Reading a minibinder interface on a phage structural protein

The target is a virion structural protein from Shirahamavirus PTm1, possibly a single domain of it. The site is made mostly of loops, with aromatic and aliphatic side chains set among charged ones. A 63-residue minibinder lays two helices across it.

Target sequence: MATGNSTVARFDYPLIFNITQPAPIDSRFTISSVSNLATELPSGVRYKGLIVWVEDVKTFYYFKDGILDTNFIVFTLGSAGVTKFIYNAPDPITNGELFNHGLNTEEFTIGFILNNKPVIIDYELLPYDASNPTHHLNNIKLMPPIGYTIPMGLKIIMMY

Starting binder: MSEKEKRVLHIYLYQEIKKILRDRKNDFVIKFGLSLETRLQLYEIYLDILFEIKRIIYNYDFN

Predicted starting complex, target first:
């Protein structure tokens, strides 16, 4: 949907999914640079917490406190209290794989990189378990497509 | 409502809707024995739908 009276270029770049890439490349929310944010990612497609891959610096940025250009900051190591926010998975991952992140929270922002490309992988929050009351705060289930194996080397990046 | 309380509500609503969509998607995949290629295509569509739902919920201002 165009904003205001001007035509805003839509992200109509098709999602690329093939048998050799086990998760979709997130091309819809990739911009060439921060300086091109206003033209490449118009306000109508933004929301707080939206993660965007910035190609020239090969990293994620996100909208922290609003959807203005000034709210667009790097999704980085600067998060207070986070000691293990980057994980390089040593093994292939299948549907339902438990990932122990150790962040003691269910409220986080998460991004994934495979073969130097941003990918989208679904995940599941765990239910509260009275016999293990912190398990759900330190673990999530990774949920790639059923029957598909993400090859080793997935980089998981989290912030809260 | 505080900004923290709004954020918690946004996450809760999104997670509940995601559970419904995920369960229906997985039921469909299993019930009809879909090919791997079709599962990958359905997964991509599912992710597209989730994005739009998240955008709607996270932009909603609970007064």
């Amino acid at each position: 949907m165009a904003t205001g009276n001007s035509t805003v270029a839509r992200f109509d770049y098709p999602l690329i999914f093939n048998i050799t890439q086990p998760a979709p490349i997130d091309s819809r929310f990739t911009i060439s640079s921060v300086s091109n944010l206003a033209t490449e990612l118009p306000s109508g497609v933004r929301y707080k917490g939206l993660i965007v891959w910035v190609e020239d610096v090969k990293t994620f940025y996100y909208f922290k406190d609003g959807i203005l250009d000034t709210n667009f900051i790097v999704f980085t190591l600067g998060s207070a209290g986070v000691t293990k926010f980057i994980y390089n998975a040593p093994d292939p991952i299948t549907n339902g794989e438990l990932f122990n992140h150790g962040l003691n929270t269910e409220e986080f922002t998460i991004g994934f990189i495979l073969n130097n490309k941003p990918v989208i992988i679904d995940y599941e929050l765990l239910p509260y378990d009275a016999s293990n009351p912190t398990h759900h705060l330190n673990n999530i289930k990774l949920m790639p497509p059923i029957g598909y194996t993400i090859p080793m080397g997935l980089k998981i990046i989290m912030m809260y | 409502m505080s900004e923290k309380e709004k954020r918690v509500l946004h996450i809760y609503l999104y997670q509940e809707i995601k559970k419904i969509l995920r369960d229906r998607k997985n039921d469909f995949v299993i019930k009809f024995g879909l090919s791997l290629e079709t599962r990958l295509q359905l997964y991509e569509i599912y992710l597209d739908i989730l994005f739009e739902i998240k955008r709607i919920i996270y932009n909603y201002d609970f007064n």

Nothing here is measured in a lab: every structure and every outcome is a computed prediction. Each step changes the binder and compares the variant with the baseline, the best design so far.

Step 1 is E3I/Y43M. Binder E3, on the first helix, forms a salt bridge with target K48. Binder Y43, on the second, rests against target P24, D122, P144 and P145 and hydrogen-bonds to the backbone of D122 and M143. Per the model, binding moves sharply downward, and the baseline stays. The variant has no reliable placement on the target. Isoleucine lacks the charge and methionine lacks the ring and hydroxyl, so either loss could be responsible.

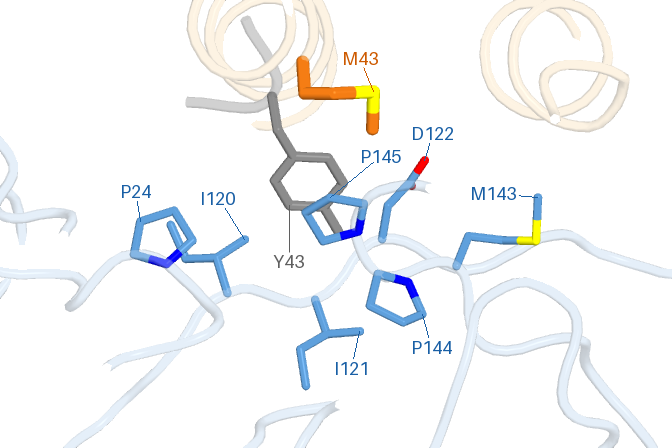
Y43M, overlaid on the earlier pose near target P24, D122 and M143 to P145, with the old side chain gray, the new one orange and target residues blue. Throughout, dashed lines are the polar contacts of just the one model drawn; the discussion ignores those that don't recur across predictions.

Step 2 is F51H/R55W, both on the second helix. Binder F51 lies against target R28, F29 and Y47, and binder R55 against target V45 and Y47. In predicted binding, the advantage goes to the baseline by a wide margin. The model cannot settle on a pose, and this pair alone does not reveal which change is at fault.

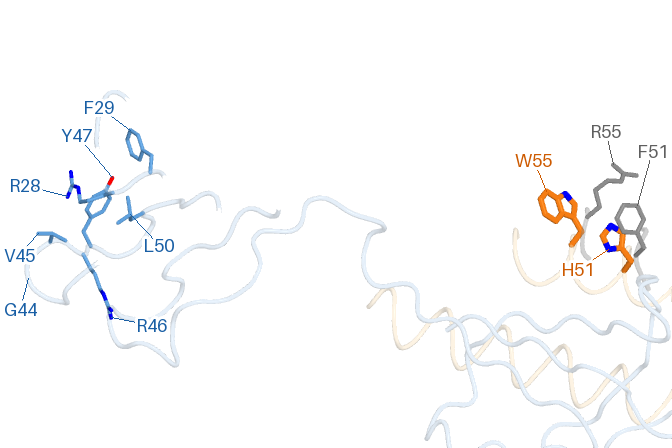
F51H/R55W beside target R28, F29, G44 to Y47 and L50.

Step 3 is K54I/R55G. Binder K54 and R55 both lean on target Y47, with R55 also reaching V45. If the binder takes on these changes, its predicted engagement is severely impaired, with no dependable pose. Long side chains can drape over a tyrosine ring, and removing them may leave it uncovered. Glycine also tends to destabilize a helix.

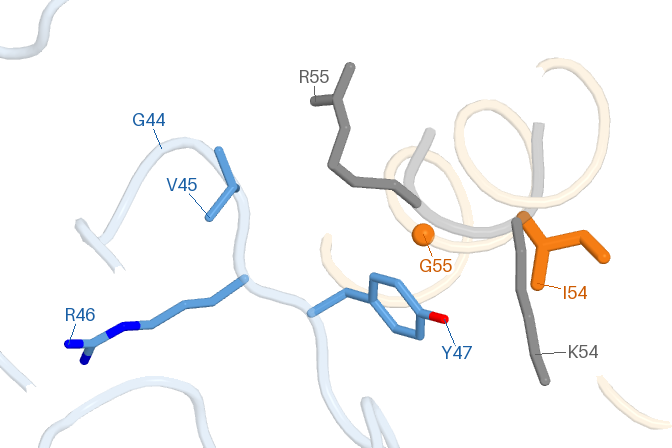
K54I/R55G, overlaid on the earlier pose near target G44 to Y47.

Step 4 is E3L/R55F, replacing the binder glutamate paired with target K48 and the binder arginine on target V45 and Y47. Binding is expected to fall far below the baseline. Again no trustworthy complex emerges. Greasy side chains apparently cannot stand in for this charged pair, though their separate effects are unknown.

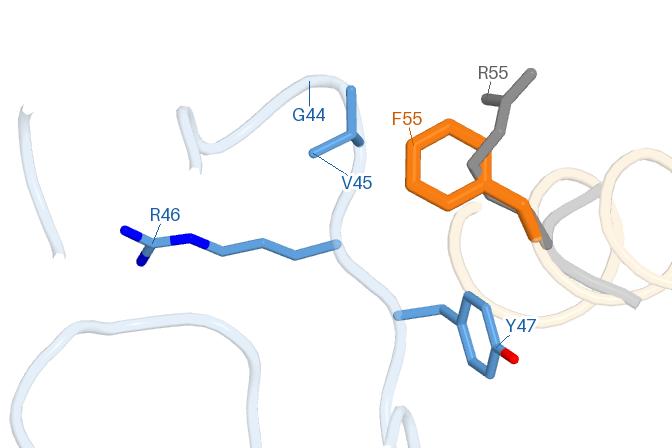
R55F, overlaid on the earlier pose near target G44 to Y47.

Step 5 is D48S. Binder D48, midway along the second helix, touches target R28 and forms a salt bridge with it. Modelled binding drops steeply, and the pose becomes uncertain. Serine is short and neutral, which suggests that the starting design relies on negative charge near that arginine.

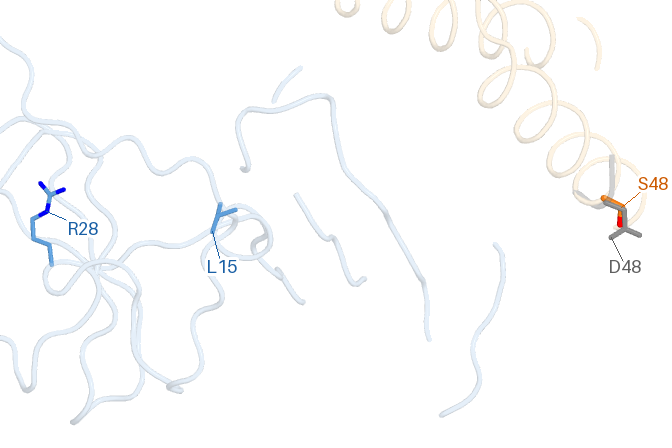
D48S with target L15 and R28.

Step 6 is R55W alone, at the binder position lying on target V45 and Y47. The predicted comparison heavily favors the baseline, which is still the starting design. The variant finds no convincing pose, so this change is enough to account for step 2. Since tryptophan, phenylalanine and glycine all appear in much weaker predictions, the position probably needs arginine's flexible reach and polar tip more than bulk.

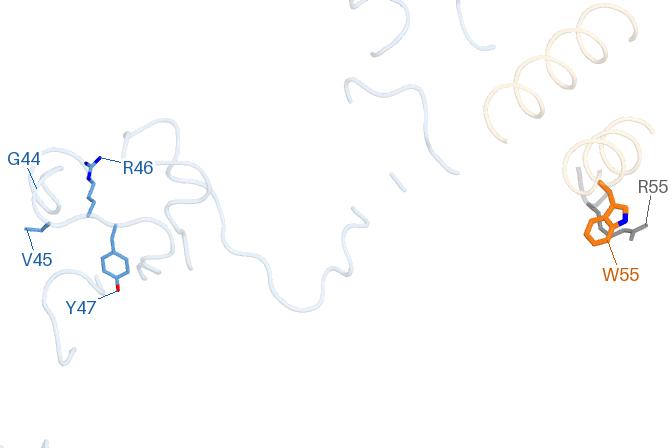
R55W with target G44 to Y47.

Step 7 is N26D/F51H. Binder N26, on the first helix, touches target I146, while binder F51 sits among target R28, F29 and Y47. With these changes, predicted engagement is enhanced, and the variant becomes the baseline. Binder D26 still touches I146. Binder H51 keeps F29 and Y47, trades R28 for L50 and hydrogen-bonds to the backbone of target V45, while binder Y43 and L47 ease away from target P24. A ring that can also hydrogen-bond plausibly suits this partly polar pocket, but the credit cannot be divided between the changes.

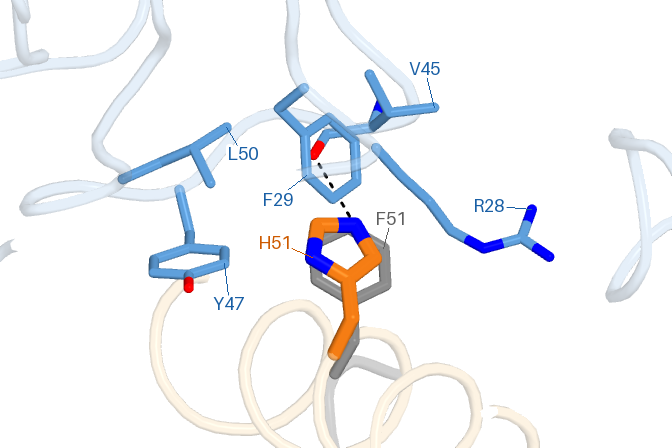
F51H among target R28, F29, V45, Y47 and L50.

Step 8 is Y12R. Binder Y12, on the first helix, has no consistent contact with the target. Binding is expected to increase, and the change is carried forward. Binder R12 forms a salt bridge with target E106. Elsewhere, binder K4 pairs with target E107, binder E37 meets target I19, and binder H51 loses target L50. The likely gain is a better charge match between this helix and the target's neighboring glutamates.

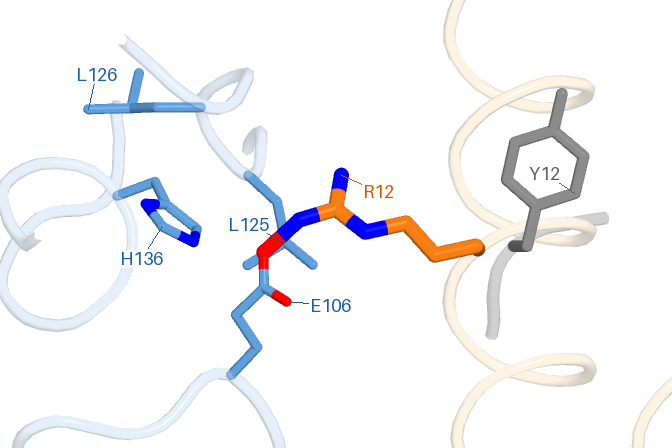
Y12R near target E106, L125, L126 and H136.

Step 9 is E52D. Binder E52, on the second helix, makes no lasting target contact in the baseline. Per the model, binding moves neither up nor down to any clear degree, so the change is not kept. Binder D52 forms a salt bridge with target R28, while binder E37 leaves target I19. The bridge may add little because the charge at this position is unchanged.

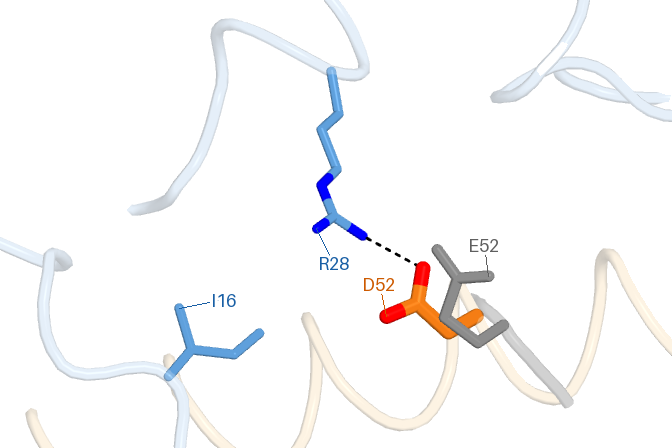
E52D with target I16 and R28.

Step 10 is E37K/R55Q. On the second helix, binder E37 touches target I19. Binder R55 covers target V45 and Y47 and now hydrogen-bonds to the backbone of G44. In predicted binding, the baseline has the advantage. Neither new side chain holds a contact, and the pose shifts: binder K4 and D48 lose their salt bridges, and binder H51 leaves target F29. Glutamine may be too short to replace arginine, although the charge reversal at 37 could contribute.

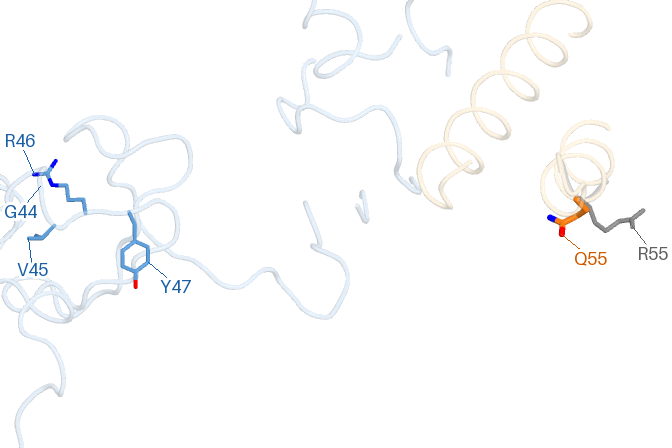
R55Q with target G44 to Y47.

Step 11 is I30Y/L47F. Binder I30, on the first helix, only grazes target I146. Binder L47, on the second, contacts target P24 and I120, and its backbone hydrogen-bonds to target R28. Predicted engagement is roughly preserved, and the baseline stands. Binder Y30 settles onto I146, and binder F47 keeps I120 and the hydrogen bond while exchanging P24 for D122. Binder E37 loses target I19. There seems to be room for the larger rings, but no net reward.

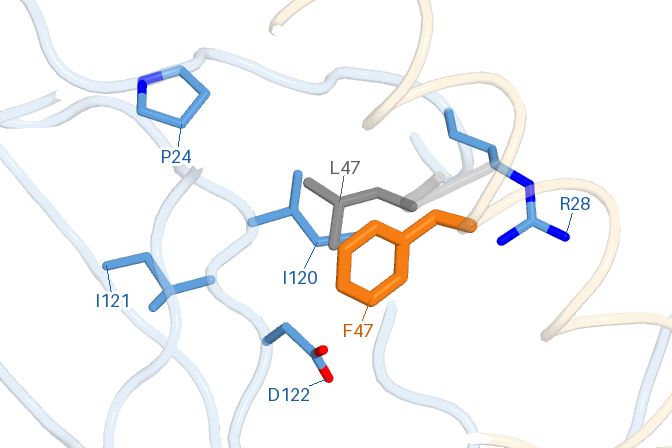
L47F near target P24, R28 and I120 to D122.

Step 12 is G33N/Y46F. Binder G33, in the loop between the helices, has no stable target contact. Binder Y46 rests on target D122 and hydrogen-bonds to it. Binding is expected to rise, and both changes enter the baseline. Binder N33 remains off the target, binder F46 stays on D122 without the hydrogen bond, and binder H51 regains target L50. The hydroxyl appears dispensable, but the contacts do not clearly explain the gain or assign it to either change.

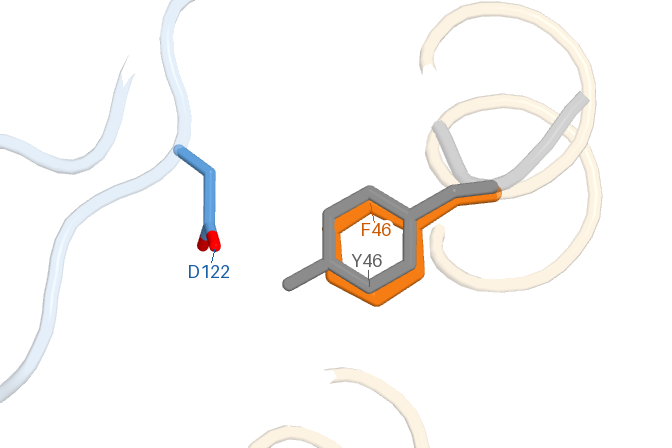
Y46F against target D122.

Step 13 is L40V/L47A, both on the second helix. Binder L40 nestles against target P145 and Y148, and binder L47 against target I120. Modelled binding moves far downward. Binder V40 merely brushes target A23 and P145, though binder A47 still reaches I120. Binder F46 leaves target D122 and binder R22 loses its bond to the target Y123 backbone, while binder K18 and K19 gain contacts with target D122 and E124, respectively. Shrinking both leucines probably leaves the middle of the interface underfilled.

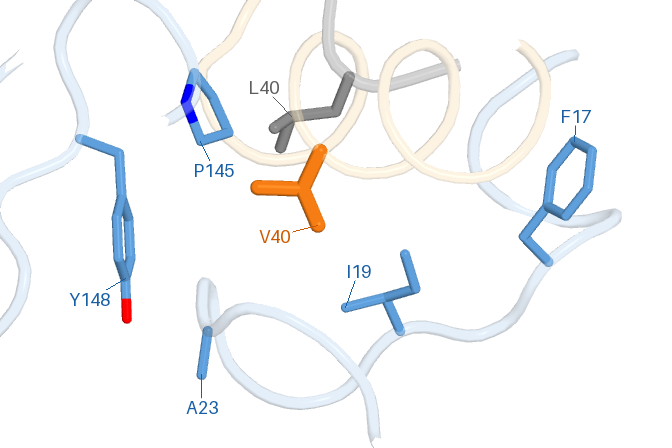
L40V near target F17, I19, A23, P145 and Y148.

Step 14 is K4L/R12K. Binder K4 and R12 form salt bridges with target E107 and E106, respectively. The predicted advantage lies with the baseline. Neither replacement keeps hold of the target, and binder R7 also lets go of E107. New bridges from binder E3 to target K48 and binder K19 to target E124 do not compensate. Leucine removes a charge, and lysine may lack the reach of arginine's broad tip, so both could matter.

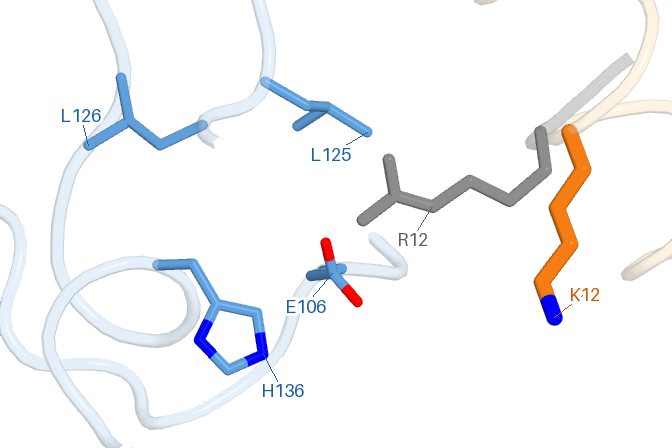
R12K near target E106, L125, L126 and H136.

Step 15 is Y43Q/H51M. Binder Y43 lies along target D122 and M143 to P145, bonding to the backbone of D122 and M143. Binder H51 touches target R28, F29, Y47 and L50 and bonds to the V45 backbone. With these changes, engagement is predicted to be impaired. Binder Q43 retains only P145, and binder M51 only R28 and F29. The backbone hydrogen bonds disappear at both positions, suggesting that flexible chains are poor substitutes for these polar rings.

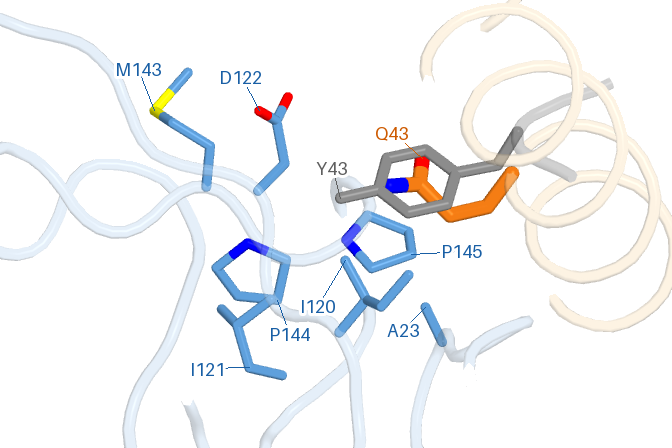
Y43Q near target A23, I120 to D122 and M143 to P145.

Step 16 is R22Q. Binder R22, on the first helix, forms salt bridges with target D122 and E124, hydrogen-bonds to the Y123 backbone and lies against E124 and M143. Binding is expected to decrease greatly relative to the baseline. No credible pose remains. Neutral, shorter glutamine presumably cannot span this acidic patch as arginine does.

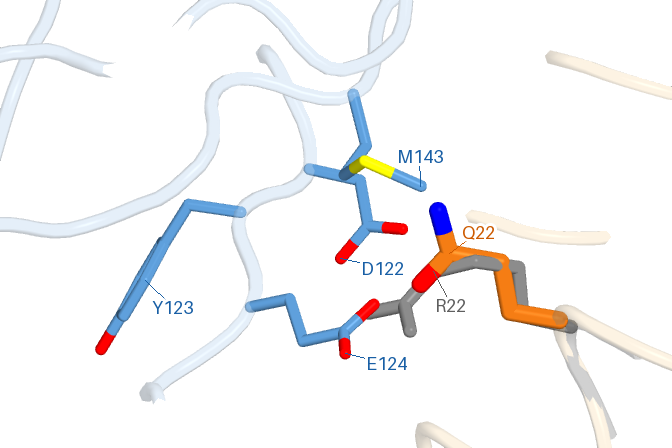
R22Q, overlaid on the earlier pose near target D122 to E124 and M143.

Step 17 is L47R. Binder L47 sits against target I120. Per the model, binding moves downward, and the change is dropped. Binder R47 keeps I120 and adds a salt bridge to target D26. Binder K18 and K19 gain contacts with target D122 and E124, respectively, but binder F46 loses D122. Because phenylalanine is tolerated here in step 11, size alone is an unlikely cause. Placing a charge in a greasy spot may cost more than the bridge returns.

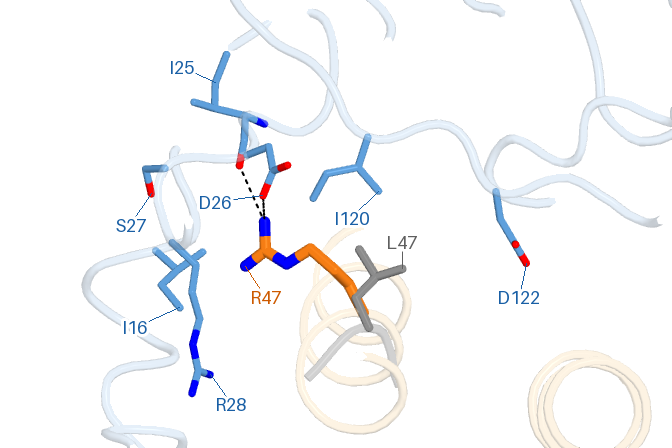
L47R near target I16, I25 to R28, I120 and D122.

The best design overall comes from step 12 and carries Y12R/N26D/G33N/Y46F/F51H. Its predicted binding is far better than that of the start, and its interface is modelled with confidence.

Final binder: MSEKEKRVLHIRLYQEIKKILRDRKDDFVIKFNLSLETRLQLYEIFLDILHEIKRIIYNYDFN

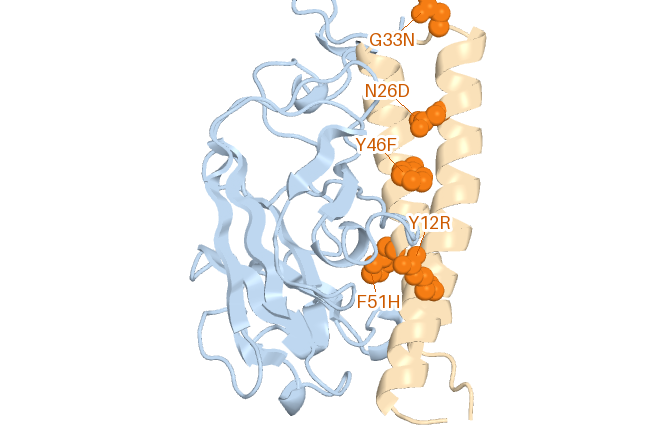
The final complex, with the target pale blue, the binder pale orange and side chains that differ from the start as orange spheres.

What does this target want from a binder? On the first helix, the predictions favor positive charge facing acidic loops: binder R22 at target D122 and E124, binder R12 at target E106, and binder K4 and R7 at target E107. The arginines at 12 and 22 have direct support from single changes.

On the second helix, they favor binder Y43 against target D122 and M143 to P145, with sizeable hydrophobic side chains at binder 40 and 47 and a ring at 46 that needs no hydroxyl. Farther along, they favor binder H51 near target F29 and Y47, and binder R55 lying over target V45 and Y47 while bonding to the G44 backbone. Negative charge near target R28 also looks useful. Binder D48 supplies that salt bridge at the start, whereas in the final model binder E52 does, and D48 sits close to the like-charged target D26.

The predictions argue against replacing binder R22 or R55, shrinking the central leucines together, exchanging the polar rings for flexible chains, or putting a positive charge at binder 47. They also show that an extra salt bridge does not by itself make a better design.